# Recognition of ZapA by an antibody Fv

An aspartate projects from a helix of the Bacteroidota cell division protein ZapA, close to a turn made of two glycines. In the starting model of an antibody Fv bound at this site, light-chain tyrosines hydrogen-bonded to that aspartate, while the heavy chain covered nearby hydrophobic side chains and a loop.

Target sequence: MEETININVSLGGIAIPLKVNVSDEANIRKIVKALDEQLIIYSRKYTGQNLQTLLSMLLIEQAITLSKLQQEHLFVEEELGGRLEQILSLFDTQV

Starting Fv: VH: QVQLQESGPGLVAPSQSLSITCTVSGFSLTNYNVNWVRQPPGKGLEWLGMIGDDGSPSYNSALKSRLSISKDNSKSQVFLKMNSLHTDDTARYYCARGLFFGMDYWGQGTTLTVSS VL: DIVLTQSPASLSASVGETVTITCRASGNIDDYLAWYQQKQGKSPQLLVYYTKYLADGVPSRFSGSGSGTQYSLKINSLQPDDFGSYYCQHVLLTSNTFGGGTKLEIK

In silico complex, binder last:
Amino acid sequence: MEETININVSLGGIAIPLKVNVSDEANIRKIVKALDEQLIIYSRKYTGQNLQTLLSMLLIEQAITLSKLQQEHLFVEEELGGRLEQILSLFDTQV
Amino acid sequence: QVQLQESGPGLVAPSQSLSITCTVSGFSLTNYNVNWVRQPPGKGLEWLGMIGDDGSPSYNSALKSRLSISKDNSKSQVFLKMNSLHTDDTARYYCARGLFFGMDYWGQGTTLTVSS
Amino acid sequence: DIVLTQSPASLSASVGETVTITCRASGNIDDYLAWYQQKQGKSPQLLVYYTKYLADGVPSRFSGSGSGTQYSLKINSLQPDDFGSYYCQHVLLTSNTFGGGTKLEIK
Repeated sequence: MEETININVSLGGIAIPLKVNVSDEANIRKIVKALDEQLIIYSRKYTGQNLQTLLSMLLIEQAITLSKLQQEHLFVEEELGGRLEQILSLFDTQV
Repeated sequence: QVQLQESGPGLVAPSQSLSITCTVSGFSLTNYNVNWVRQPPGKGLEWLGMIGDDGSPSYNSALKSRLSISKDNSKSQVFLKMNSLHTDDTARYYCARGLFFGMDYWGQGTTLTVSS
Repeated sequence: DIVLTQSPASLSASVGETVTITCRASGNIDDYLAWYQQKQGKSPQLLVYYTKYLADGVPSRFSGSGSGTQYSLKINSLQPDDFGSYYCQHVLLTSNTFGGGTKLEIK
């Protein structure tokens, strides 16, 4: 069941219509609110910059964060795989 | 330091047109919006419209047919034009620099009286 | 278009009192609400933006709150300089609406 709803969210004073799954609505609103508050922080830190520049800076920051999380995910997968192989080799030598 | 200053004709006859100039300093018109707001004597504030950093204007829907807002980035000037004046257009006219979430710097305003 | 209704339209209070001014929106405005102070014969000055953030130089006795359609400006320990008119504003990048104003007078 993928029931959808039309909602409006606001980012940087720009109204954006979205069609989202009903189950995702609350989380999407929370994400957009968090981005909006980060944009406020940027507007106070980087005075004299227009909205397009501030949104671009926010986009780059989000992309950097995503890249770091993706690298951490790959590291965890590699480490878990190695530990599992070590555990399995211990069982093989006992037998 | 950020400053805005309005300059207009003061007195205009009904049915004629108004031109007011907002001269700004301390910031670039390519980085901020400039809004026009008026206040009739003893009354509240009314937003008229704005010119965006990109040069795109937006207007109060009730007044759109009579308004034109433009700017010259190189001269640091924003222009308000209003046609078909009525005595009800008598007010103090302000320009104000826009932030994402409000208008942080205002001019001192210029008074327009529409009278025959 | 969003309509903002301020209440009360006028208010009398004494120095040292705490007052609250309200602003009700005709629909959800997602915290895009600013507050302005206008002293007699002066231009408006920004006090609060995005519901709760104080503009530079505004004393901490001012505070904003609210969500959805209901918003408030609170002024603690009124000072003589606080008397004047107060306006709320719904702020969008390309559209703006002001409330009708609240006149705060000395009792």

All structures and binding outcomes here were predicted by computation, and none was measured. Numbering is sequential along each chain and follows no antibody scheme. Residues labelled heavy-chain or light-chain belong to the binder, and all others to ZapA.

## Trial 1

Heavy-chain T30S and F101W were combined with light-chain Y53K. The threonine had grazed Asn50, and both aromatic residues had rested against Ile40. The predicted hold on ZapA was neither tighter nor looser, so the starting design was kept. The replacements preserved those contacts, and the tryptophan added a hydrogen bond to Ser43 without evident net benefit.

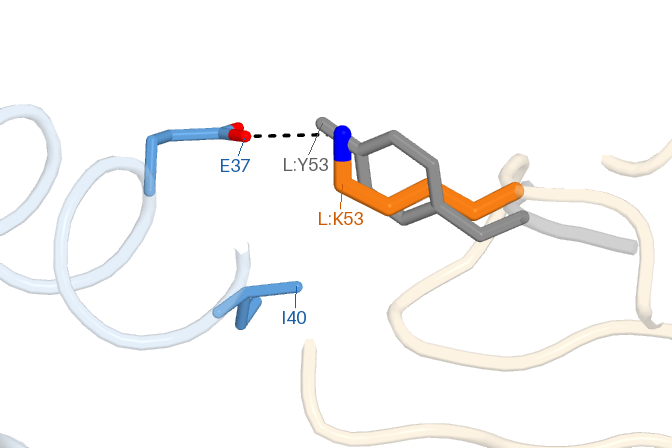
Light-chain Y53K, with the old side chain in gray, the new one in orange, and ZapA Glu37 and Ile40 in blue. Dashes in these pictures mark polar contacts in a single prediction; only those that persist from model to model count as bonds in the text.

## Trial 2

Light-chain L93I altered a CDR-H3-adjacent region, CDR-L3, where the leucine touched Ile14 and Leu51 and shared a backbone hydrogen bond with Gly13. The variant was expected to grip about as tightly as the starting design and was not adopted. Isoleucine exchanged contact with Ile14 for contact with Gly13 and retained the hydrogen bond, which required no side-chain atoms.

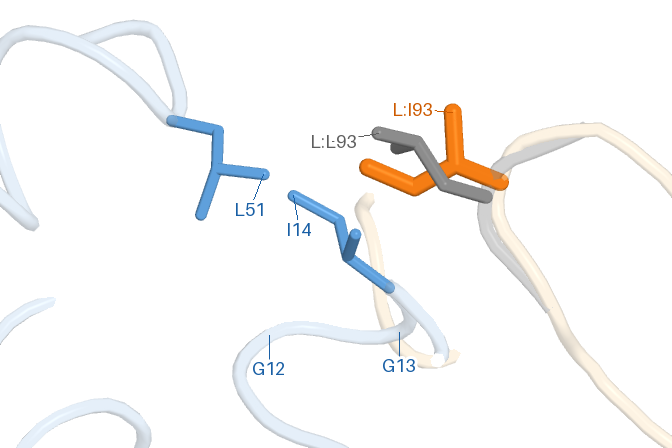
Light-chain L93I beside ZapA Gly12, Gly13, Ile14 and Leu51.

## Trial 3

Heavy-chain N31D accompanied light-chain D31L and Y49K. The original residues had made, respectively, a hydrogen bond to the Gly48 backbone, a salt bridge with Lys33 and a hydrogen bond to Arg44. In silico, affinity declined steeply, and the set was discarded. No reliable bound arrangement emerged. Removing the charge opposite Lys33 and placing a lysine near Arg44 may both have contributed.

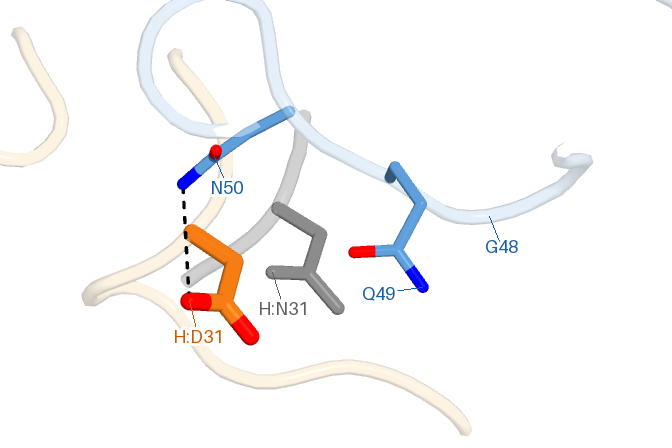
Heavy-chain N31D near ZapA Gly48, Gln49 and Asn50.

## Trial 4

Light-chain Y53H replaced the CDR-L2 tyrosine that leaned on Ile40. The variant was predicted to outperform the starting design and became the best design so far. Histidine stayed against Ile40 and gained a hydrogen bond to Glu37. Its compact ring probably placed a donor within reach of the carboxylate while still covering the hydrophobic neighbour.

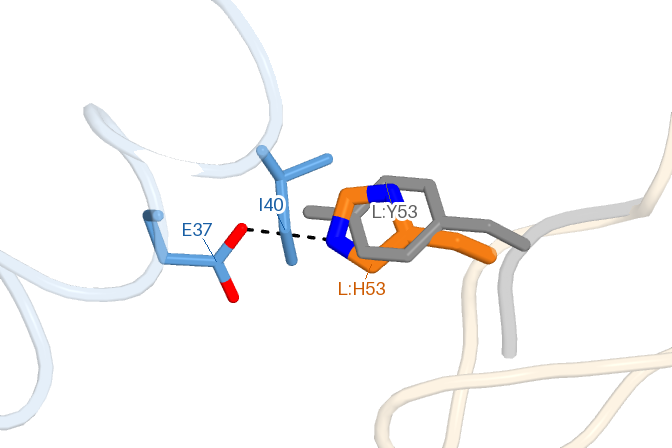
Light-chain Y53H beside ZapA Glu37 and Ile40.

## Trial 5

Light-chain L93I was tried on this new background, where the leucine touched Leu51 and bonded to Gly13 through its backbone. The modelled hold was essentially unchanged, and leucine remained. Isoleucine kept the backbone bond and lay against Gly13 instead of Leu51, apparently an even exchange.

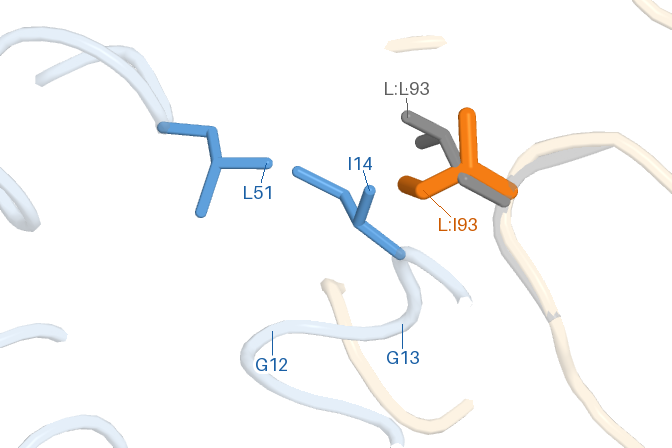
Light-chain L93I with ZapA Gly12, Gly13, Ile14 and Leu51.

## Trial 6

Heavy-chain D53S joined light-chain Y50Q and L93I. The CDR-H2 aspartate had skimmed Asn50 and Leu51, and the leucine had met Gly13 and Leu51. The CDR-L2 tyrosine had lain across Asp36, Glu37 and Ile40, hydrogen-bonding to Asp36. The variant was expected to grip far more loosely than the best design so far and was dropped.

Glutamine reached only Ile40, serine grazed Asn50, and isoleucine held to Gly13. Since the isoleucine had been neutral alone, loss of the tyrosine was the likeliest cause, though it was not isolated.

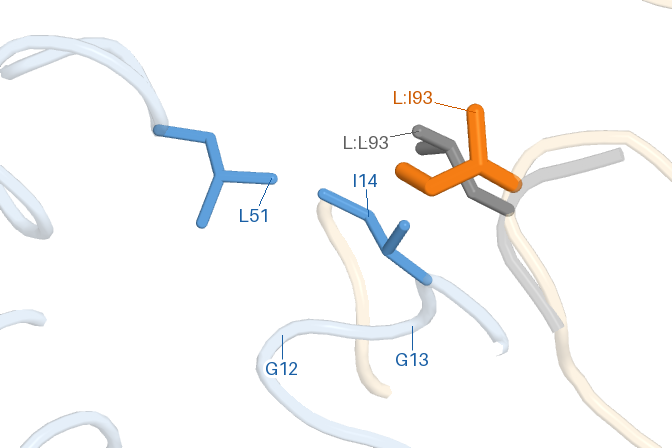
Light-chain L93I near ZapA Gly12, Gly13, Ile14 and Leu51.

## Trial 7

Heavy-chain Y32H, D53Y and F100W changed a residue in each heavy-chain CDR. The tyrosine had bonded to the Gly48 backbone, the aspartate had brushed Asn50 and Leu51, and the phenylalanine had touched Gly12, Leu39 and Leu51. Computed affinity declined, and the set was rejected.

The new tyrosine engaged Asn50, Leu51 and Gln52, and tryptophan extended to Ile40, Ser43 and Leu54, but histidine made no lasting contact. Losing Gly48, or accommodating the larger rings, may have outweighed the added surface.

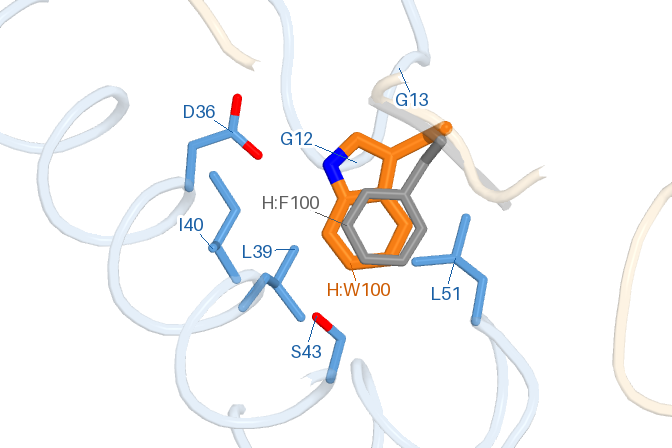
Heavy-chain F100W among ZapA Gly12, Leu39, Ile40, Ser43 and Leu51.

## Trial 8

Heavy-chain F100S and F101Y, both in CDR-H3, were made with light-chain L93I. The first phenylalanine had touched Gly12, Leu39 and Leu51, the second by now lacked a stable contact, and the leucine had met Gly13 and Leu51. The variant was predicted to outperform the best design so far and replaced it.

Serine hydrogen-bonded to the Gly12 backbone. Tyrosine settled against Asp36 and Ile40, bonding to the aspartate's side chain and backbone, while isoleucine kept the Gly13 bond and touched Ile14. The new hydroxyls plausibly satisfied polar groups that phenylalanine could not, but no single mutation could be credited.

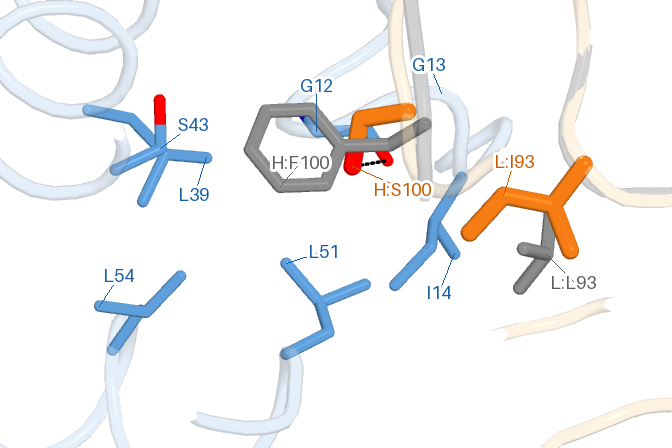
Heavy-chain F100S and light-chain L93I with ZapA Gly12, Gly13, Ile14, Leu39 and Leu51.

## Trial 9

Light-chain Y32L replaced a CDR-L1 tyrosine that hydrogen-bonded to Asp36 and to the backbone from Ser10 through Gly13. The predicted hold became much looser, and tyrosine was retained. Leucine only grazed Ser10, although heavy-chain Tyr101 gained contact with Gly12. Shorter and without a hydroxyl, leucine presumably could not link the turn to the helix.

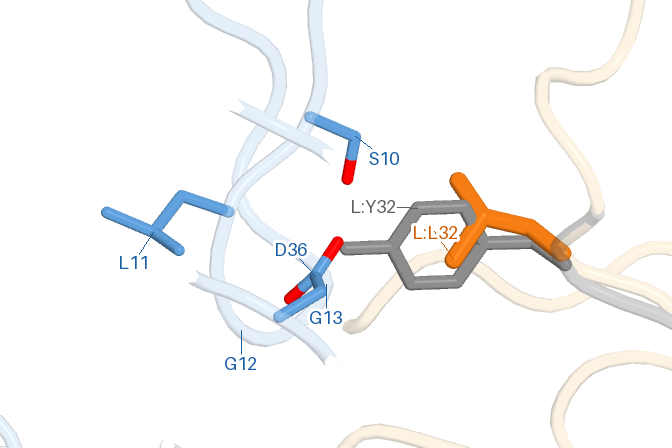
Light-chain Y32L beside ZapA Ser10, Leu11, Gly12, Gly13 and Asp36.

## Trial 10

Light-chain Y49W altered a framework tyrosine that touched Ile40 and hydrogen-bonded to Arg44. The variant was expected to grip more loosely than the best design so far and was set aside. Tryptophan touched both residues without the hydrogen bond, and light-chain Tyr50, Lys52 and His53 all lost their interactions with Glu37. The larger ring may have displaced the adjoining loop.

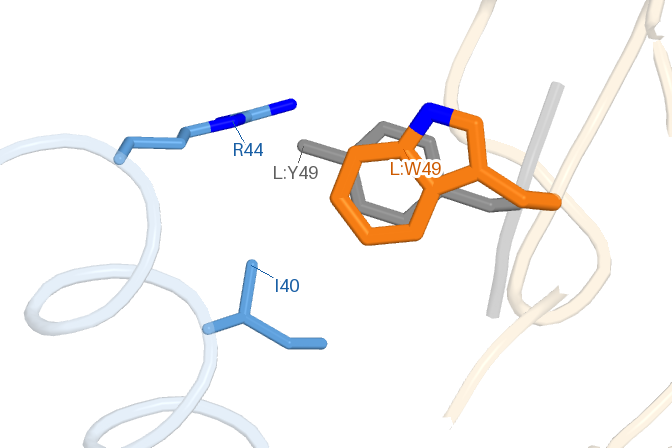
Light-chain Y49W beside ZapA Ile40 and Arg44.

## Trial 11

Light-chain Y50G changed the tyrosine that bonded to Asp36 and also covered Glu37 and Ile40. In silico, affinity fell sharply, and the mutation was rejected. Glycine made no persistent contact. Light-chain Tyr49 gained packing against Arg44, but light-chain Tyr32 lost its Ser10 bond and light-chain Lys52 its Glu37 salt bridge. The missing ring had apparently supported its neighbours as well as covering the helix.

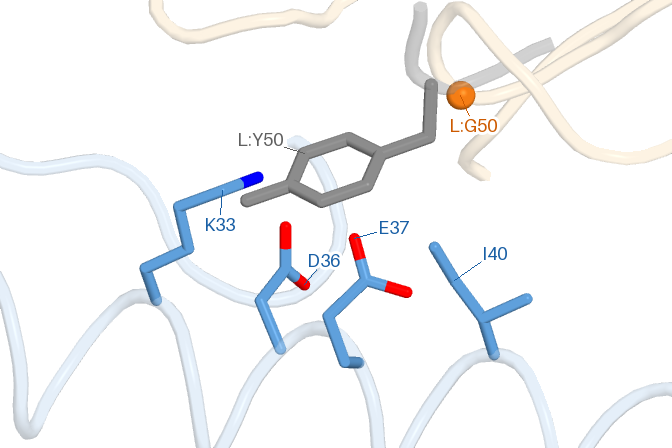
Light-chain Y50G opposite ZapA Lys33, Asp36, Glu37 and Ile40.

## Trial 12

Heavy-chain Y101R was combined with light-chain D30E and D31E. The tyrosine had engaged Asp36 and Ile40, and the CDR-L1 aspartates had formed salt bridges with Arg29 and Lys33, respectively. The variant was predicted to underperform by a wide margin and was discarded. Its placement was too uncertain for contacts to explain the result. Arginine might have fitted the ring's space poorly, or the longer acids might have misaligned the salt bridges.

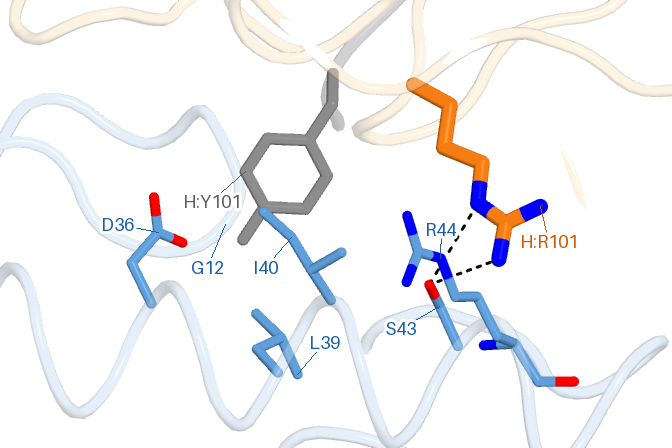
Heavy-chain Y101R near ZapA Asp36, Leu39, Ile40, Ser43 and Arg44.

## Trial 13

Light-chain N28L changed a CDR-L1 asparagine in glancing contact with Arg29. The computed hold was neither tighter nor looser, and asparagine stayed. Leucine found no regular partner, suggesting that this peripheral position contributed little.

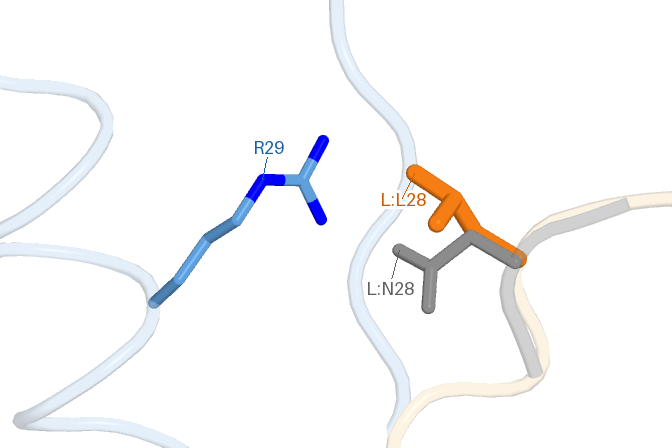
Light-chain N28L near ZapA Arg29.

## Trial 14

Heavy-chain S100R accompanied light-chain Y32F and Y49M. The serine had bonded to Gly12, the first tyrosine to the glycine turn and Asp36, and the second to Arg44. The expected grip was far looser than that of the best design so far, which was kept.

Arginine lay against Leu51, phenylalanine preserved the ring contacts, and methionine merely brushed Arg44. The light-chain Leu54 backbone gained a bond to Arg44, while light-chain Asp56 lost its salt bridge there. None of the replacements kept its predecessor's hydrogen bonds, a plausible shared cause.

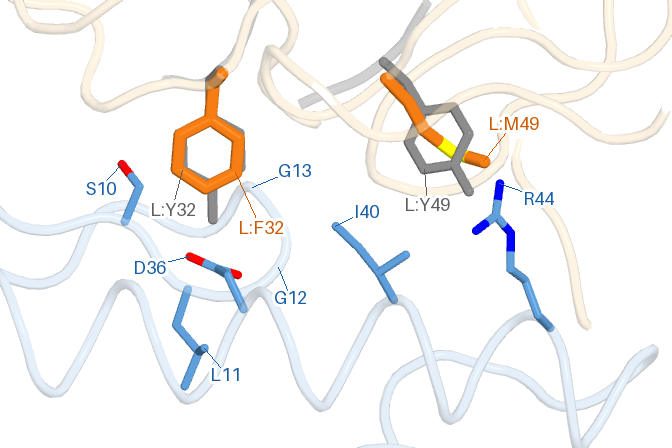
Light-chain Y32F and Y49M with ZapA Ser10 through Gly13, Asp36, Ile40 and Arg44.

## Trial 15

Heavy-chain N31L and Y32E joined light-chain H53I. Both CDR-H1 residues had bonded to the Gly48 backbone, and the histidine to Glu37. Modelled affinity declined greatly, and the set was dropped.

Leucine touched only Asn50, isoleucine only Ile40, and glutamate nothing consistently. New bonds to Asn50 and Lys33 appeared elsewhere, but the Arg29 salt bridge, a Ser10 bond and some packing against Asp36 disappeared. Losing polar attachments on both loop and helix probably unsettled the wider interface.

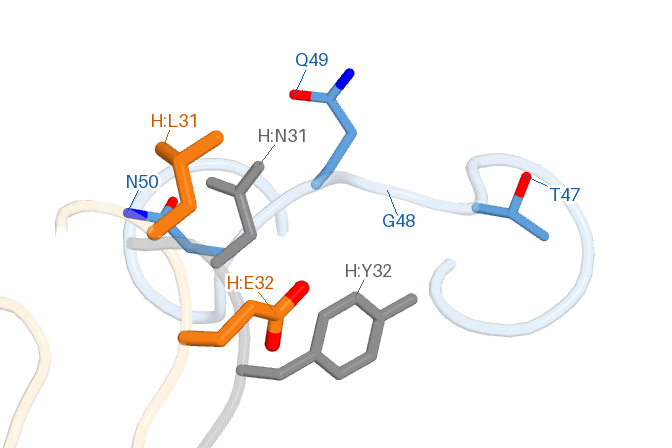
Heavy-chain N31L and Y32E beside ZapA Thr47, Gly48, Gln49 and Asn50.

## Trial 16

Heavy-chain N31L was made alone, replacing the asparagine that bonded to Gly48 and rested against Asn50. The variant was predicted to underperform the best design so far and was not kept. Leucine retained only Asn50, and heavy-chain Tyr32 also lost hold of Gly48. The amide therefore seemed to help align CDR-H1 with the target loop.

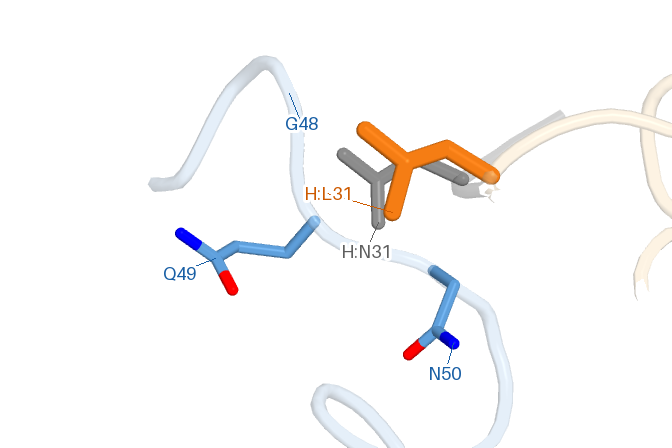
Heavy-chain N31L beside ZapA Gly48, Gln49 and Asn50.

## Trial 17

Heavy-chain Y32R was paired with light-chain Y49F. The first tyrosine had bonded to Gly48, while the second had touched Ile40 and bonded to Arg44. The predicted hold was tighter, and this became the best design so far.

Arginine hydrogen-bonded to the backbones of Thr47 and Gln49. Phenylalanine lay against Ile40 and Arg44, and the light-chain Leu54 backbone gained a bond to Arg44. A long hydrogen-bond donor probably suited the loop's carbonyls, and phenylalanine offered a ring without tryptophan's bulk, but their contributions were not separated.

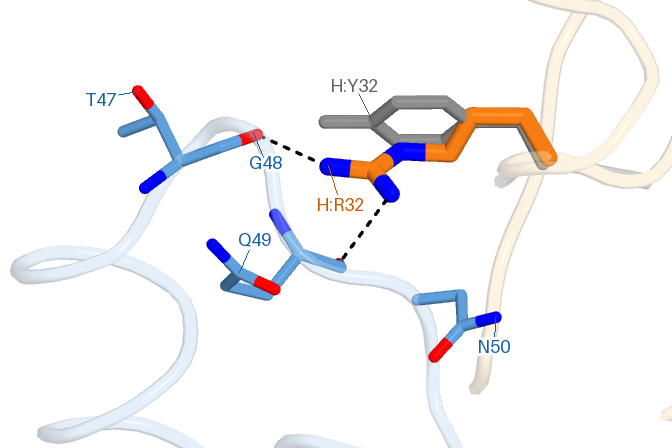
Heavy-chain Y32R beside ZapA Thr47, Gly48, Gln49 and Asn50.

## Trial 18

Heavy-chain L99V was combined with light-chain D31G. The CDR-H3 leucine had touched Leu51, and the aspartate had formed a salt bridge with Lys33. The variant was expected to grip more loosely and was rejected. Neither replacement maintained contact, heavy-chain Asn31 lost its Gly48 bond, and light-chain Asp56 lost its Arg44 salt bridge. Either shortened side chain, or both, could have been responsible.

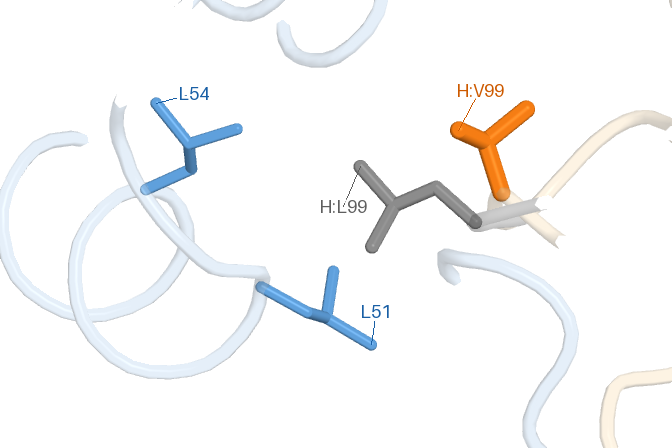
Heavy-chain L99V near ZapA Leu51 and Leu54.

## The resulting design

The best design overall came from trial 17 and was predicted to bind far better than the starting Fv, with a confidently modelled interface. It carried heavy-chain Y32R, F100S and F101Y and light-chain Y49F, Y53H and L93I.

Final Fv: VH: QVQLQESGPGLVAPSQSLSITCTVSGFSLTNRNVNWVRQPPGKGLEWLGMIGDDGSPSYNSALKSRLSISKDNSKSQVFLKMNSLHTDDTARYYCARGLSYGMDYWGQGTTLTVSS VL: DIVLTQSPASLSASVGETVTITCRASGNIDDYLAWYQQKQGKSPQLLVFYTKHLADGVPSRFSGSGSGTQYSLKINSLQPDDFGSYYCQHVLITSNTFGGGTKLEIK

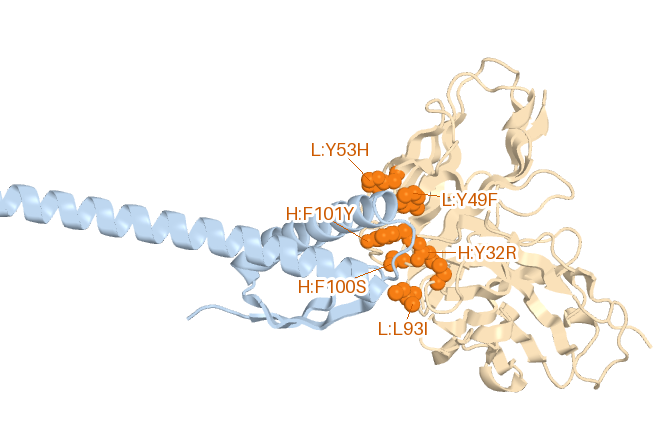
The whole final complex, with ZapA in pale blue, the Fv in pale orange and side chains that differ from the start as orange spheres.

## What ZapA asked of a binder

The predictions favored tyrosines around Asp36. Light-chain Tyr32, which also bonded to the glycine turn, and light-chain Tyr50 had the clearest support from single mutations. Heavy-chain Tyr101 joined them as part of a favorable combination that also put a small hydroxyl side chain, heavy-chain Ser100, against Gly12. Light-chain position 93 bonded through its backbone and accepted leucine or isoleucine.

Along the helix, the models favored histidine at light-chain position 53 and a single aromatic ring at light-chain position 49. The best design also kept complementary charges, with light-chain Asp30, Asp31, Lys52 and Asp56 facing Arg29, Lys33, Glu37 and Arg44, respectively. At the loop around Gly48, the preferred side chains were heavy-chain Asn31 and Arg32, both able to donate hydrogen bonds to backbone, with heavy-chain Leu99 covering nearby Leu51.

The predictions argued against removing the central tyrosines, placing tryptophan at light-chain position 49, and exchanging hydrogen-bonding side chains for aliphatic ones. They gave no support to adding bulk merely to touch more of ZapA, since every predicted gain came with new hydrogen bonds to the target.